Fitting a helical minibinder to a Bacillus XRE family regulator

The starting design is a 69-residue minibinder with three helices, and modelling finds no dependable way for it to sit on its target, an XRE family transcriptional regulator from Bacillus. All structures and binding outcomes described here are computed rather than measured.

Target sequence: MSFGYKLKTLRKSKKLTQKELAHLLYLSQSSIARFENEEILPTSDTLNKIANFFDVSTDYLLDRPSKERNNLEKAINEAIEELKEEKTLMFLKNGDIDEETANLIKKALKNGIEYAEAMKKKE

Starting binder sequence: SKENRKLRKALRELERLLQELPKAHENGASKEEIQKIADKFKEVGKKSDFPIVKLIAKLNTLVANMPPN

A model of the two together, with the target as the first chain:
Amino acid sequence: MSFGYKLKTLRKSKKLTQKELAHLLYLSQSSIARFENEEILPTSDTLNKIANFFDVSTDYLLDRPSKERNNLEKAINEAIEELKEEKTLMFLKNGDIDEETANLIKKALKNGIEYAEAMKKKE
Amino acid sequence: SKENRKLRKALRELERLLQELPKAHENGASKEEIQKIADKFKEVGKKSDFPIVKLIAKLNTLVANMPPN
């Protein structure tokens, strides 16, 4: 979900108008409206103020995974990038990889990448 | 060639293990049961001389150990 949607939802859960929220955060009403409509993005300082006011993390507002999941996702992405490198595929022995072997490599790469992508999705 | 047959054998074993992993998750397998599958991926990677097999095995070991969202 987008930052603007989450901000609007959090504001409405506290039964605040855009003007009231802006007043409490020392921001203009137009800034709140533009954030919620996704016309502008907040600065880091403004993001921190919003997170503190609603007692949520900036990671939640920005739809970031937890620290443990983020570390594993980085390692998975690095492995995927190594698999996509032409040197890895080109350095199979024999200048001519036979068709059966090439198809198995493509299958294994496709299946592994698809499964990793599915595990990265929230839903 | 002999090298191509060795490579295909390793890739087929990885494919078989890839079919086991989603079935285990669907059946509500314990963390220990998932770890056994991850260990099988590691063993295929250790046993192989092919860098592509080692990388595929590493990828799937990492995915098997990924916590739920």

Round 1 makes the mutations Asn4Phe, Leu7Ile and Arg8Lys in the binder's first helix, where the original residues have no assignable partners. By the model's reckoning, the variant is a weaker binder than the start. It also lacks a settled position, so contacts cannot explain the difference. The starting sequence remains the working design, on which the next mutation is made.

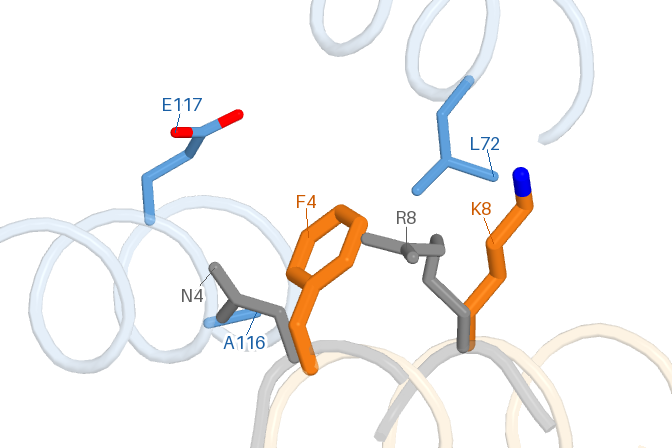
Arg8Lys and Asn4Phe near target Leu72, Ala116 and Glu117 (blue), with old side chains gray, new ones orange and the old binder laid onto the new pose. Only one of the repeated predictions is pictured each time, with dashes for its possible hydrogen bonds; the text counts only contacts that most of the models share.

Round 2 makes Asn60Tyr in the third helix, again at a residue without defined partners. For this binder, the mutation is predicted to help binding, and it is kept. A definite pose emerges, with the tyrosine lying against target Ala108 and Gly112 and hydrogen bonding to the Ala108 backbone. These small residues probably leave a hollow that an aromatic ring fills better than asparagine can.

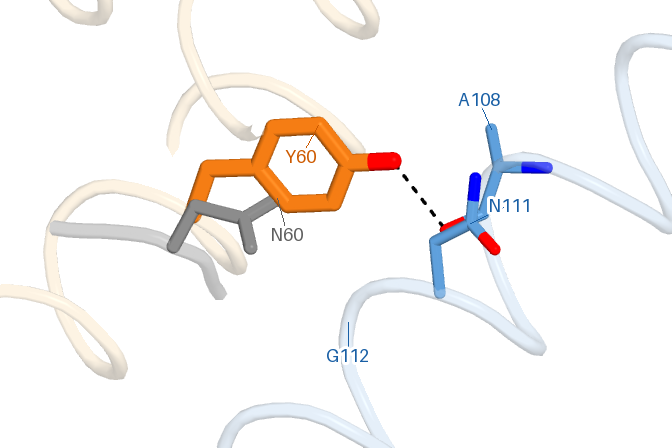
Asn60Tyr beside target Ala108, Asn111 and Gly112.

Round 3 makes Asn69Gln at the binder's C-terminus, which rests against target Glu123. Computed scoring places the variant about level with the working design, and asparagine stays. Glutamine meets the same partner, so the longer amide appears to add nothing.

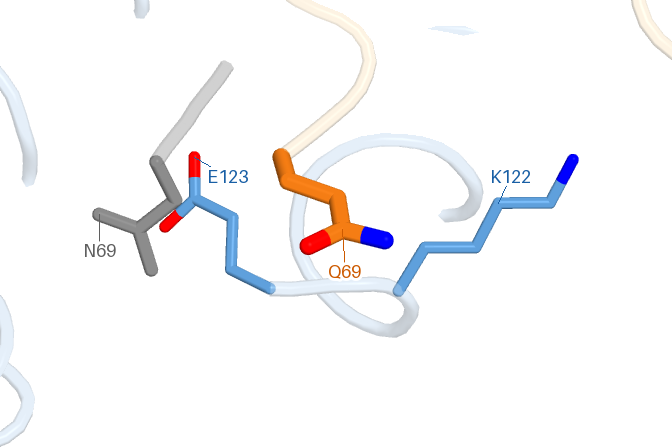
Asn69Gln near target Lys122 and Glu123, with the old binder laid onto the new pose.

Round 4 combines Leu7Met, Leu18Phe and His25Arg in the first helix. Leu7 touches target Thr101, Leu18 touches target Asn111, and His25 meets target Met119 and hydrogen bonds to Tyr115. The new sequence is predicted to bind far more tightly and becomes the working design. Met7 extends to target Met90, Phe18 adds contact with target Tyr115, and Arg25 preserves the hydrogen bond. Binder Glu15 also gains a hydrogen bond to target Asn111. Broader nonpolar contact is a plausible cause, although no single mutation can take the credit.

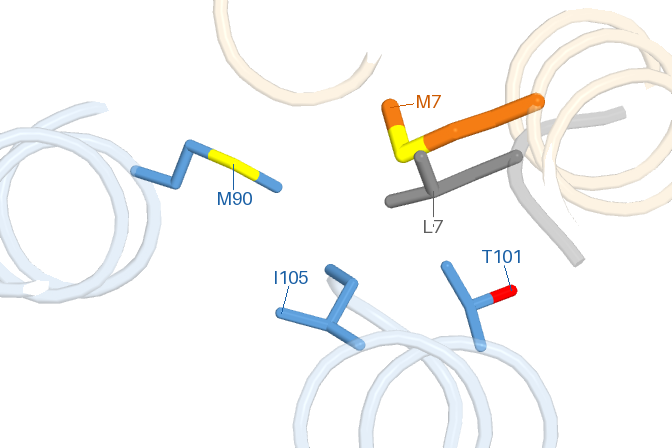
Leu7Met among target Met90, Thr101 and Ile105.

Round 5 makes Leu55Lys in the third helix, where the leucine lies against target Glu82, Leu83 and Glu86. The model rates this variant a stronger binder, and it is carried forward. Lysine gives up Leu83 but still touches both glutamates and forms a salt bridge with Glu86. A flexible chain ending in a positive charge probably suits this acidic patch better than a wholly nonpolar one.

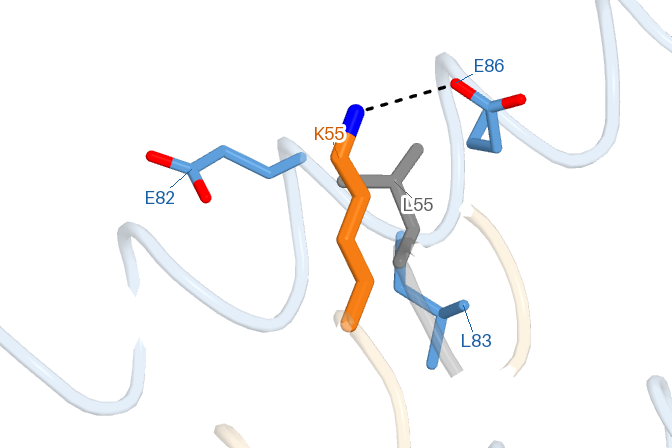
Leu55Lys beside target Glu82, Leu83 and Glu86.

Round 6 makes Phe18Ile, replacing the first-helix ring that meets target Asn111 and Tyr115. The mutation is predicted to hinder binding severely, so phenylalanine stays. Isoleucine touches target Ala108 instead, and the hydrogen bond from binder Glu15 to target Asn111 disappears. The shorter, branched side chain apparently cannot stand in for the ring beside Tyr115.

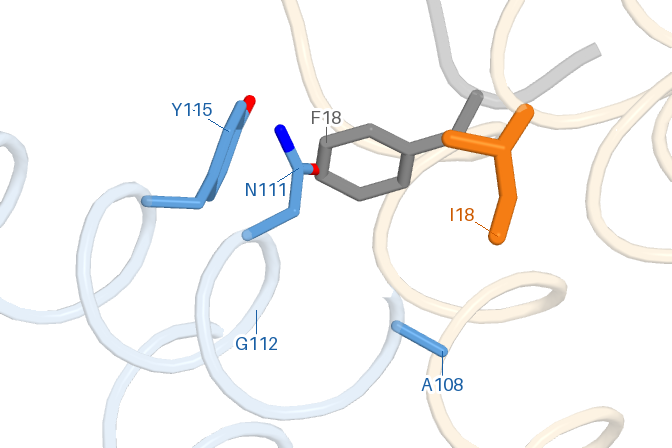
Phe18Ile with target Ala108, Asn111, Gly112 and Tyr115.

Round 7 combines Arg8Tyr, Ile56Phe and Asn69Asp. In the first helix, Arg8 forms salt bridges with target Asp98 and Glu100 and a hydrogen bond to Thr101. In the third, Ile56 fits against target Leu83 and Ala108, while the terminal Asn69 only grazes the target. Computed scoring puts the variant far below the working design, and it is discarded. No reliable pose remains to inspect, but lost charge pairing and crowding at position 56 are both possible causes.

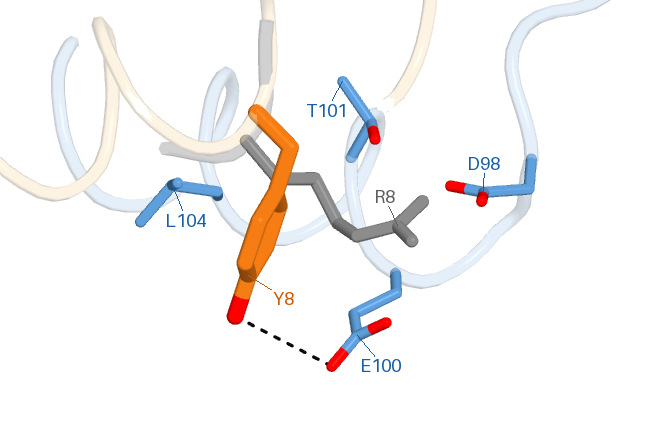
Arg8Tyr with target Asp98, Glu100, Thr101 and Leu104.

Round 8 makes Arg25Lys, Glu32Asp and Leu59Gly, one in each helix. Arg25 hydrogen bonds to target Tyr115, Glu32 has no lasting partner, and Leu59 sits against target Ala79, Ile80 and Gly112. This sequence is expected to bind far more loosely and is dropped. Lys25 keeps the hydrogen bond and Asp32 stays out of the interface, but Gly59 loses all the leucine's contacts. An emptied hydrophobic site is the likeliest explanation.

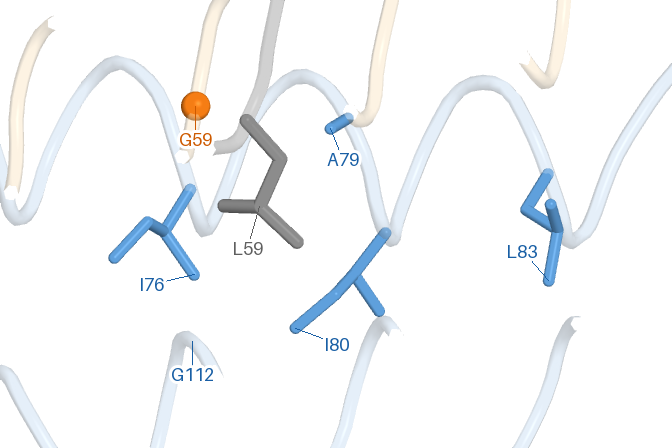
Leu59Gly with target Ile76, Ala79, Ile80, Leu83 and Gly112.

Round 9 makes Phe18Asn, returning to the ring beside target Asn111 and Tyr115. By the model's reckoning the variant is a weaker binder, and Phe18 is retained. Asparagine merely brushes both partners, and binder Glu15 loses its salt bridge to target Lys107. Since isoleucine fares worse still, the position seems to reward the ring's reach and flat shape more than hydrophobicity alone.

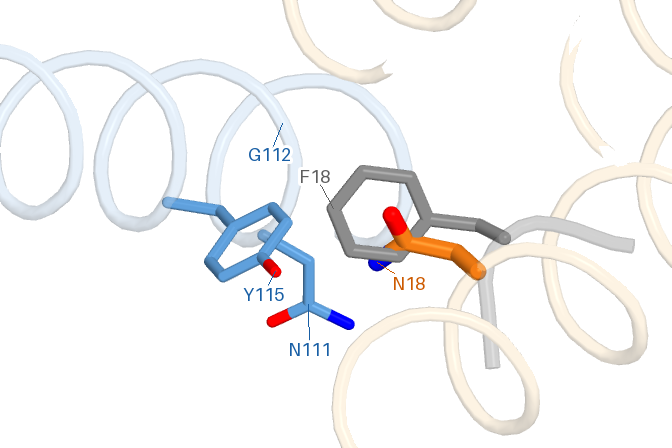
Phe18Asn beside target Asn111, Gly112 and Tyr115.

Round 10 combines Asn4Leu, Lys55Ala and Met66Tyr. Asn4 hydrogen bonds to the backbone of target Asp96, Lys55 pairs with target Glu86, and Met66, in the binder's tail, nestles among target Leu72, Ile76, Ala116 and Met119. Together the mutations hinder predicted binding and are set aside. The hydrogen bond and salt bridge vanish, the pose shifts, and Tyr66 trades target Ile76 and Ala116 for Glu68, Arg69 and Lys120. Tyrosine may be too bulky for that pocket, though the lost polar contacts could matter as much.

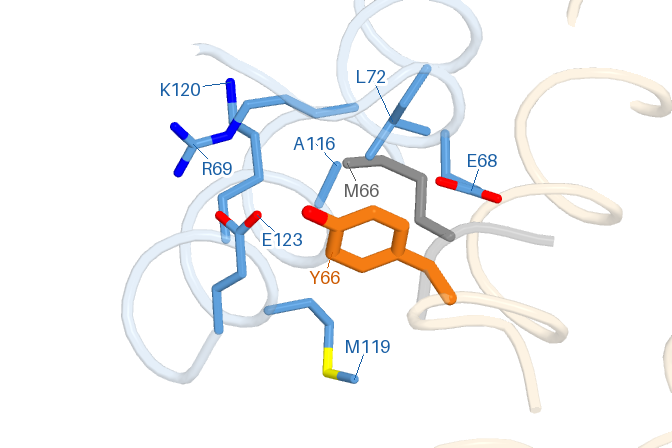
Met66Tyr with target Glu68, Arg69, Leu72, Ala116, Met119 and Lys120.

Round 11 makes Leu11Thr, Ser30Ile and Leu62Phe. Leu11 in the first helix touches target Leu104 and Ile105, Ser30 lies in a loop without a regular partner, and Leu62 in the third helix meets target Leu72, Ala75 and Ile76. The calculation places the variant far below the working design, which stands. Thr11 loses target Ile105, Phe62 loses target Ile76, and Ile30 gains nothing. A poorer fit at either leucine site could account for the result.

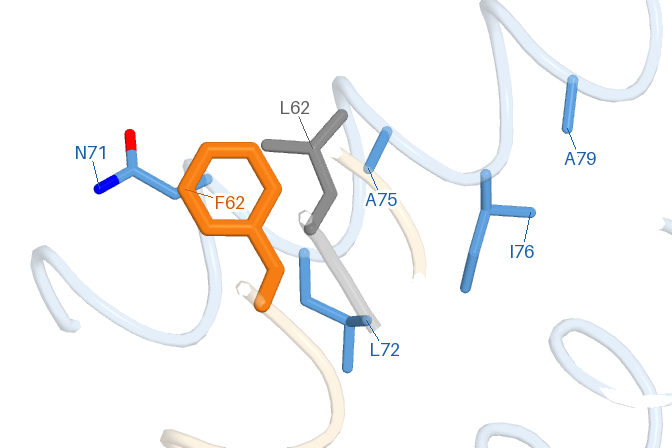
Leu62Phe with target Asn71, Leu72, Ala75, Ile76 and Ala79.

Round 12 makes Val63Ile in the third helix, where valine touches target Ile76 and Tyr115. The sequence is predicted to bind with about unchanged tightness, and valine stays. Isoleucine keeps Tyr115 but leaves Ile76, suggesting that the site tolerates an extra carbon without profiting from it.

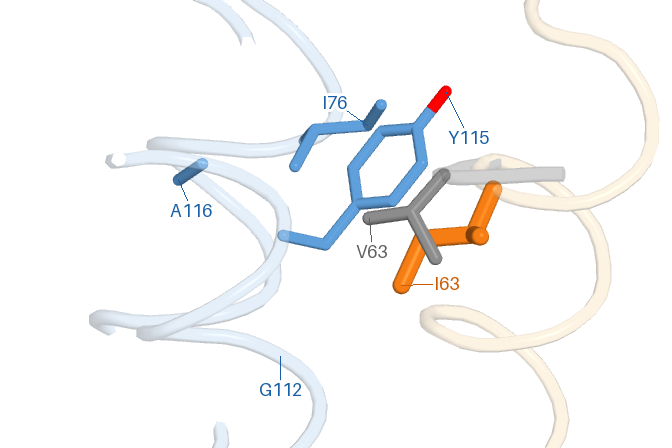
Val63Ile among target Ile76, Gly112, Tyr115 and Ala116.

Round 13 makes Asn65Thr at the end of the third helix, against target Leu72. The model finds the variant about as good a binder as the working design, and it is not adopted. Threonine only skims Leu72, so this contact probably contributes little.

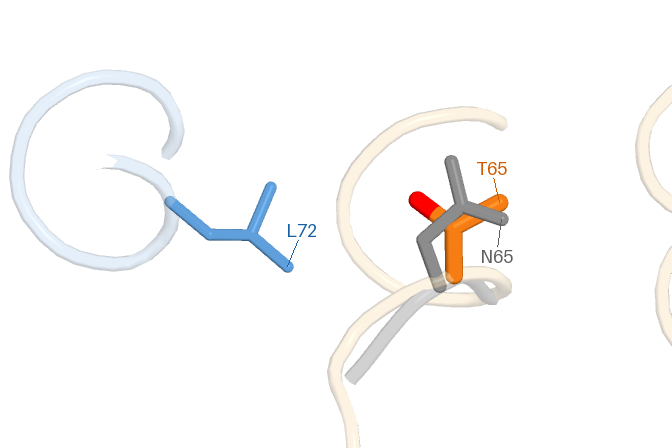
Asn65Thr beside target Leu72.

Round 14 combines Met7Ile, Lys55Gln and Val63Ile. Met7 touches target Met90 and Thr101, Lys55 pairs with target Glu86, and Val63 meets target Ile76 and Tyr115. The combination is predicted to hinder binding and is dropped. Ile7 falls short of Met90 and Gln55 exchanges the glutamates for target Leu83, although Ile63 adds target Gly112 and Ala116. Because Val63Ile alone is roughly neutral, the cost probably lies at position 7, position 55 or both.

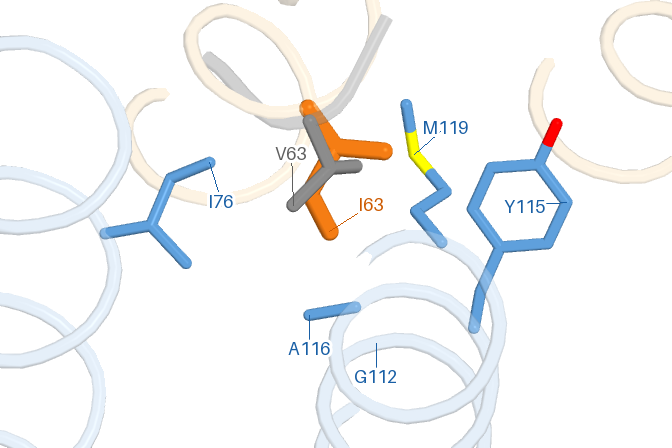
Val63Ile with target Ile76, Gly112, Tyr115, Ala116 and Met119.

Round 15 makes Leu59His at the third-helix site facing target Ala79, Ile80 and Gly112. Computed scoring ranks it far below the working design, and leucine is retained. Histidine still reaches Ile80 and Gly112 and swaps Ala79 for Leu83, while binder Ile52 loses target Leu83 and Glu86. The site probably needs a nonpolar occupant, which neither this polar ring nor the earlier glycine supplies.

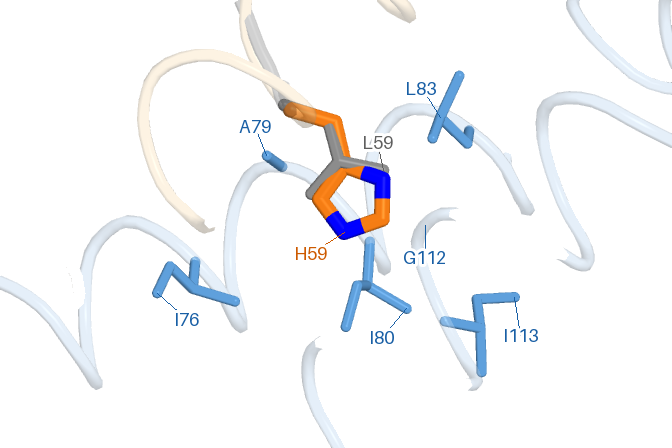
Leu59His among target Ile76, Ala79, Ile80, Leu83, Gly112 and Ile113.

Round 16 makes Arg8Lys, Asn65Leu and Met66Leu. Arg8 pairs with target Asp98 and Glu100 and touches Thr101 and Leu104, Asn65 rests on target Leu72, and Met66 occupies the pocket of target Leu72, Ile76, Ala116 and Met119. The sequence is predicted to bind more tightly and becomes the working design. Lys8 keeps both salt bridges, Leu65 hardly engages Leu72, and Leu66 holds the pocket while adding target Arg69. Binder Pro68 now meets target Met119, and binder Asn69 gains a backbone-to-backbone hydrogen bond to it. A better seated tail may explain the gain, but the mutations are not tested separately.

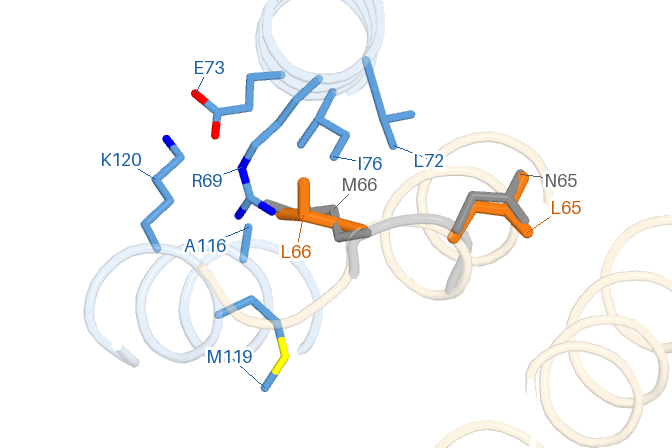
Met66Leu and Asn65Leu with target Arg69, Leu72, Ile76, Ala116 and Met119.

Round 17 makes Pro51Asn early in the third helix, next to target Glu86. The mutation is about neutral for modelled binding, and proline stays. Asparagine keeps the contact, and binder Lys55 moves its salt bridge to target Glu82, suggesting that either glutamate will serve. Binder Tyr60 loses its hydrogen bond to target Ala108 without evident cost.

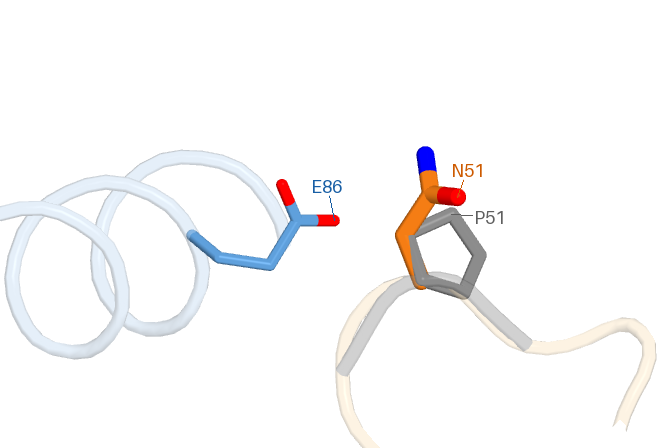
Pro51Asn beside target Glu86.

Round 18 makes Lys55Arg, Leu59Asn and Leu62Ile along the third helix. Lys55 engages target Glu82 and Glu86, Leu59 covers target Ala79, Ile80 and Gly112, and Leu62 covers target Leu72, Ala75 and Ile76. The set is predicted to hinder binding greatly and is discarded. Arg55 forms no salt bridge, Asn59 scarcely reaches Ala79, and Ile62 keeps only Ile76. A polar residue at position 59 is a likely contributor, though all three sites lose contact.

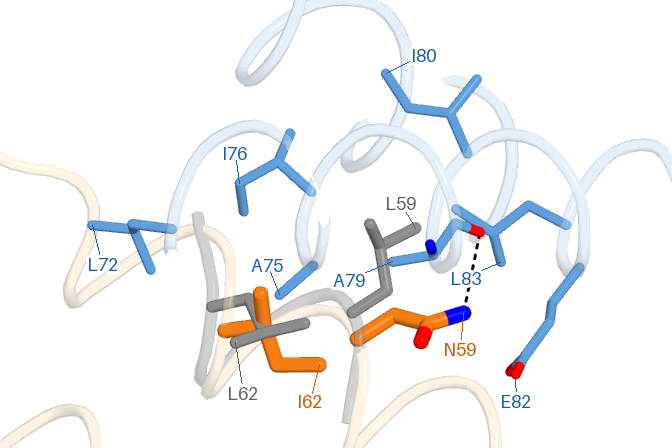
Leu59Asn and Leu62Ile with target Leu72, Ala75, Ile76, Ala79 and Ile80.

Round 19 revisits Asn69Gln, now that the terminal asparagine touches target Arg69 and Lys120 and hydrogen bonds to the target backbone at Met119, Lys120 and Lys122. Computed scoring leaves the variant about level with the working design, and asparagine stays. Glutamine still touches Arg69 and Lys120 but keeps only the hydrogen bond to Met119, so the other bonds seem dispensable.

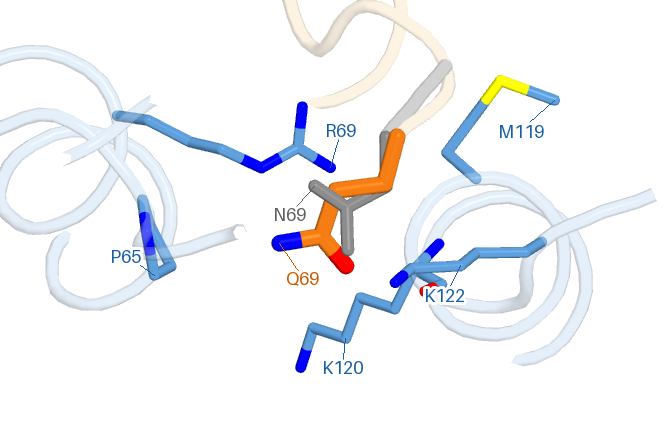
Asn69Gln with target Pro65, Arg69, Met119, Lys120 and Lys122.

The best design overall comes from round 16 and carries Leu7Met, Arg8Lys, Leu18Phe, His25Arg, Leu55Lys, Asn60Tyr, Asn65Leu and Met66Leu. Its interface is modelled with confidence, and it is predicted to bind far better than the start.

Final binder sequence: SKENRKMKKALRELERLFQELPKARENGASKEEIQKIADKFKEVGKKSDFPIVKKIAKLYTLVALLPPN

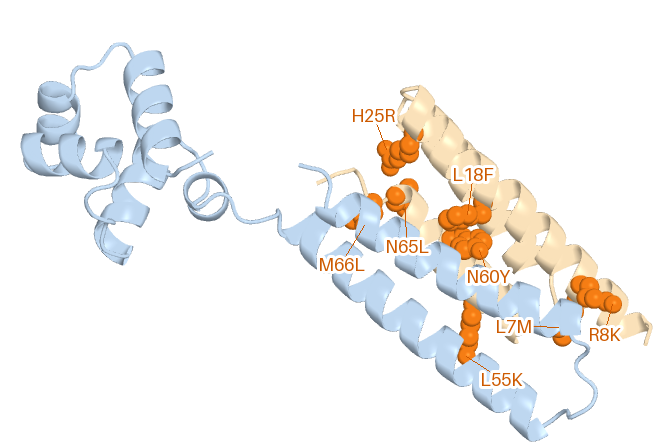
The whole final complex, with the target pale blue, the binder pale orange and side chains that differ from the start as orange spheres.

The predictions favor a binder that lays its first and third helices across the target's nonpolar helical surface. Single mutations give the clearest support to Tyr60 over target Ala108, Phe18 against target Asn111 and Tyr115, Leu59 among target Ala79, Ile80 and Gly112, and Lys55 beside target Glu82 and Glu86.

Modelled contacts and grouped mutations suggest, less firmly, a long nonpolar side chain at binder position 7 and aliphatic ones at 11, 52, 56, 62 and 66. Around this core, the favored design matches charges: binder Lys8 and Arg12 face the acidic patch at target Asp98 and Glu100, binder Glu15 pairs with target Lys107, and binder Lys58 with target Glu82. Binder positions 51, 63, 65 and 69 tolerate the single substitutions tried.

The predictions disfavor removing the ring at binder position 18 and making position 59 tiny or polar. With the caution due to combined mutations, they also argue against losing the salt bridges at positions 8 and 55, shrinking Leu11, or putting aromatic rings into the aliphatic sites at 56, 62 and 66.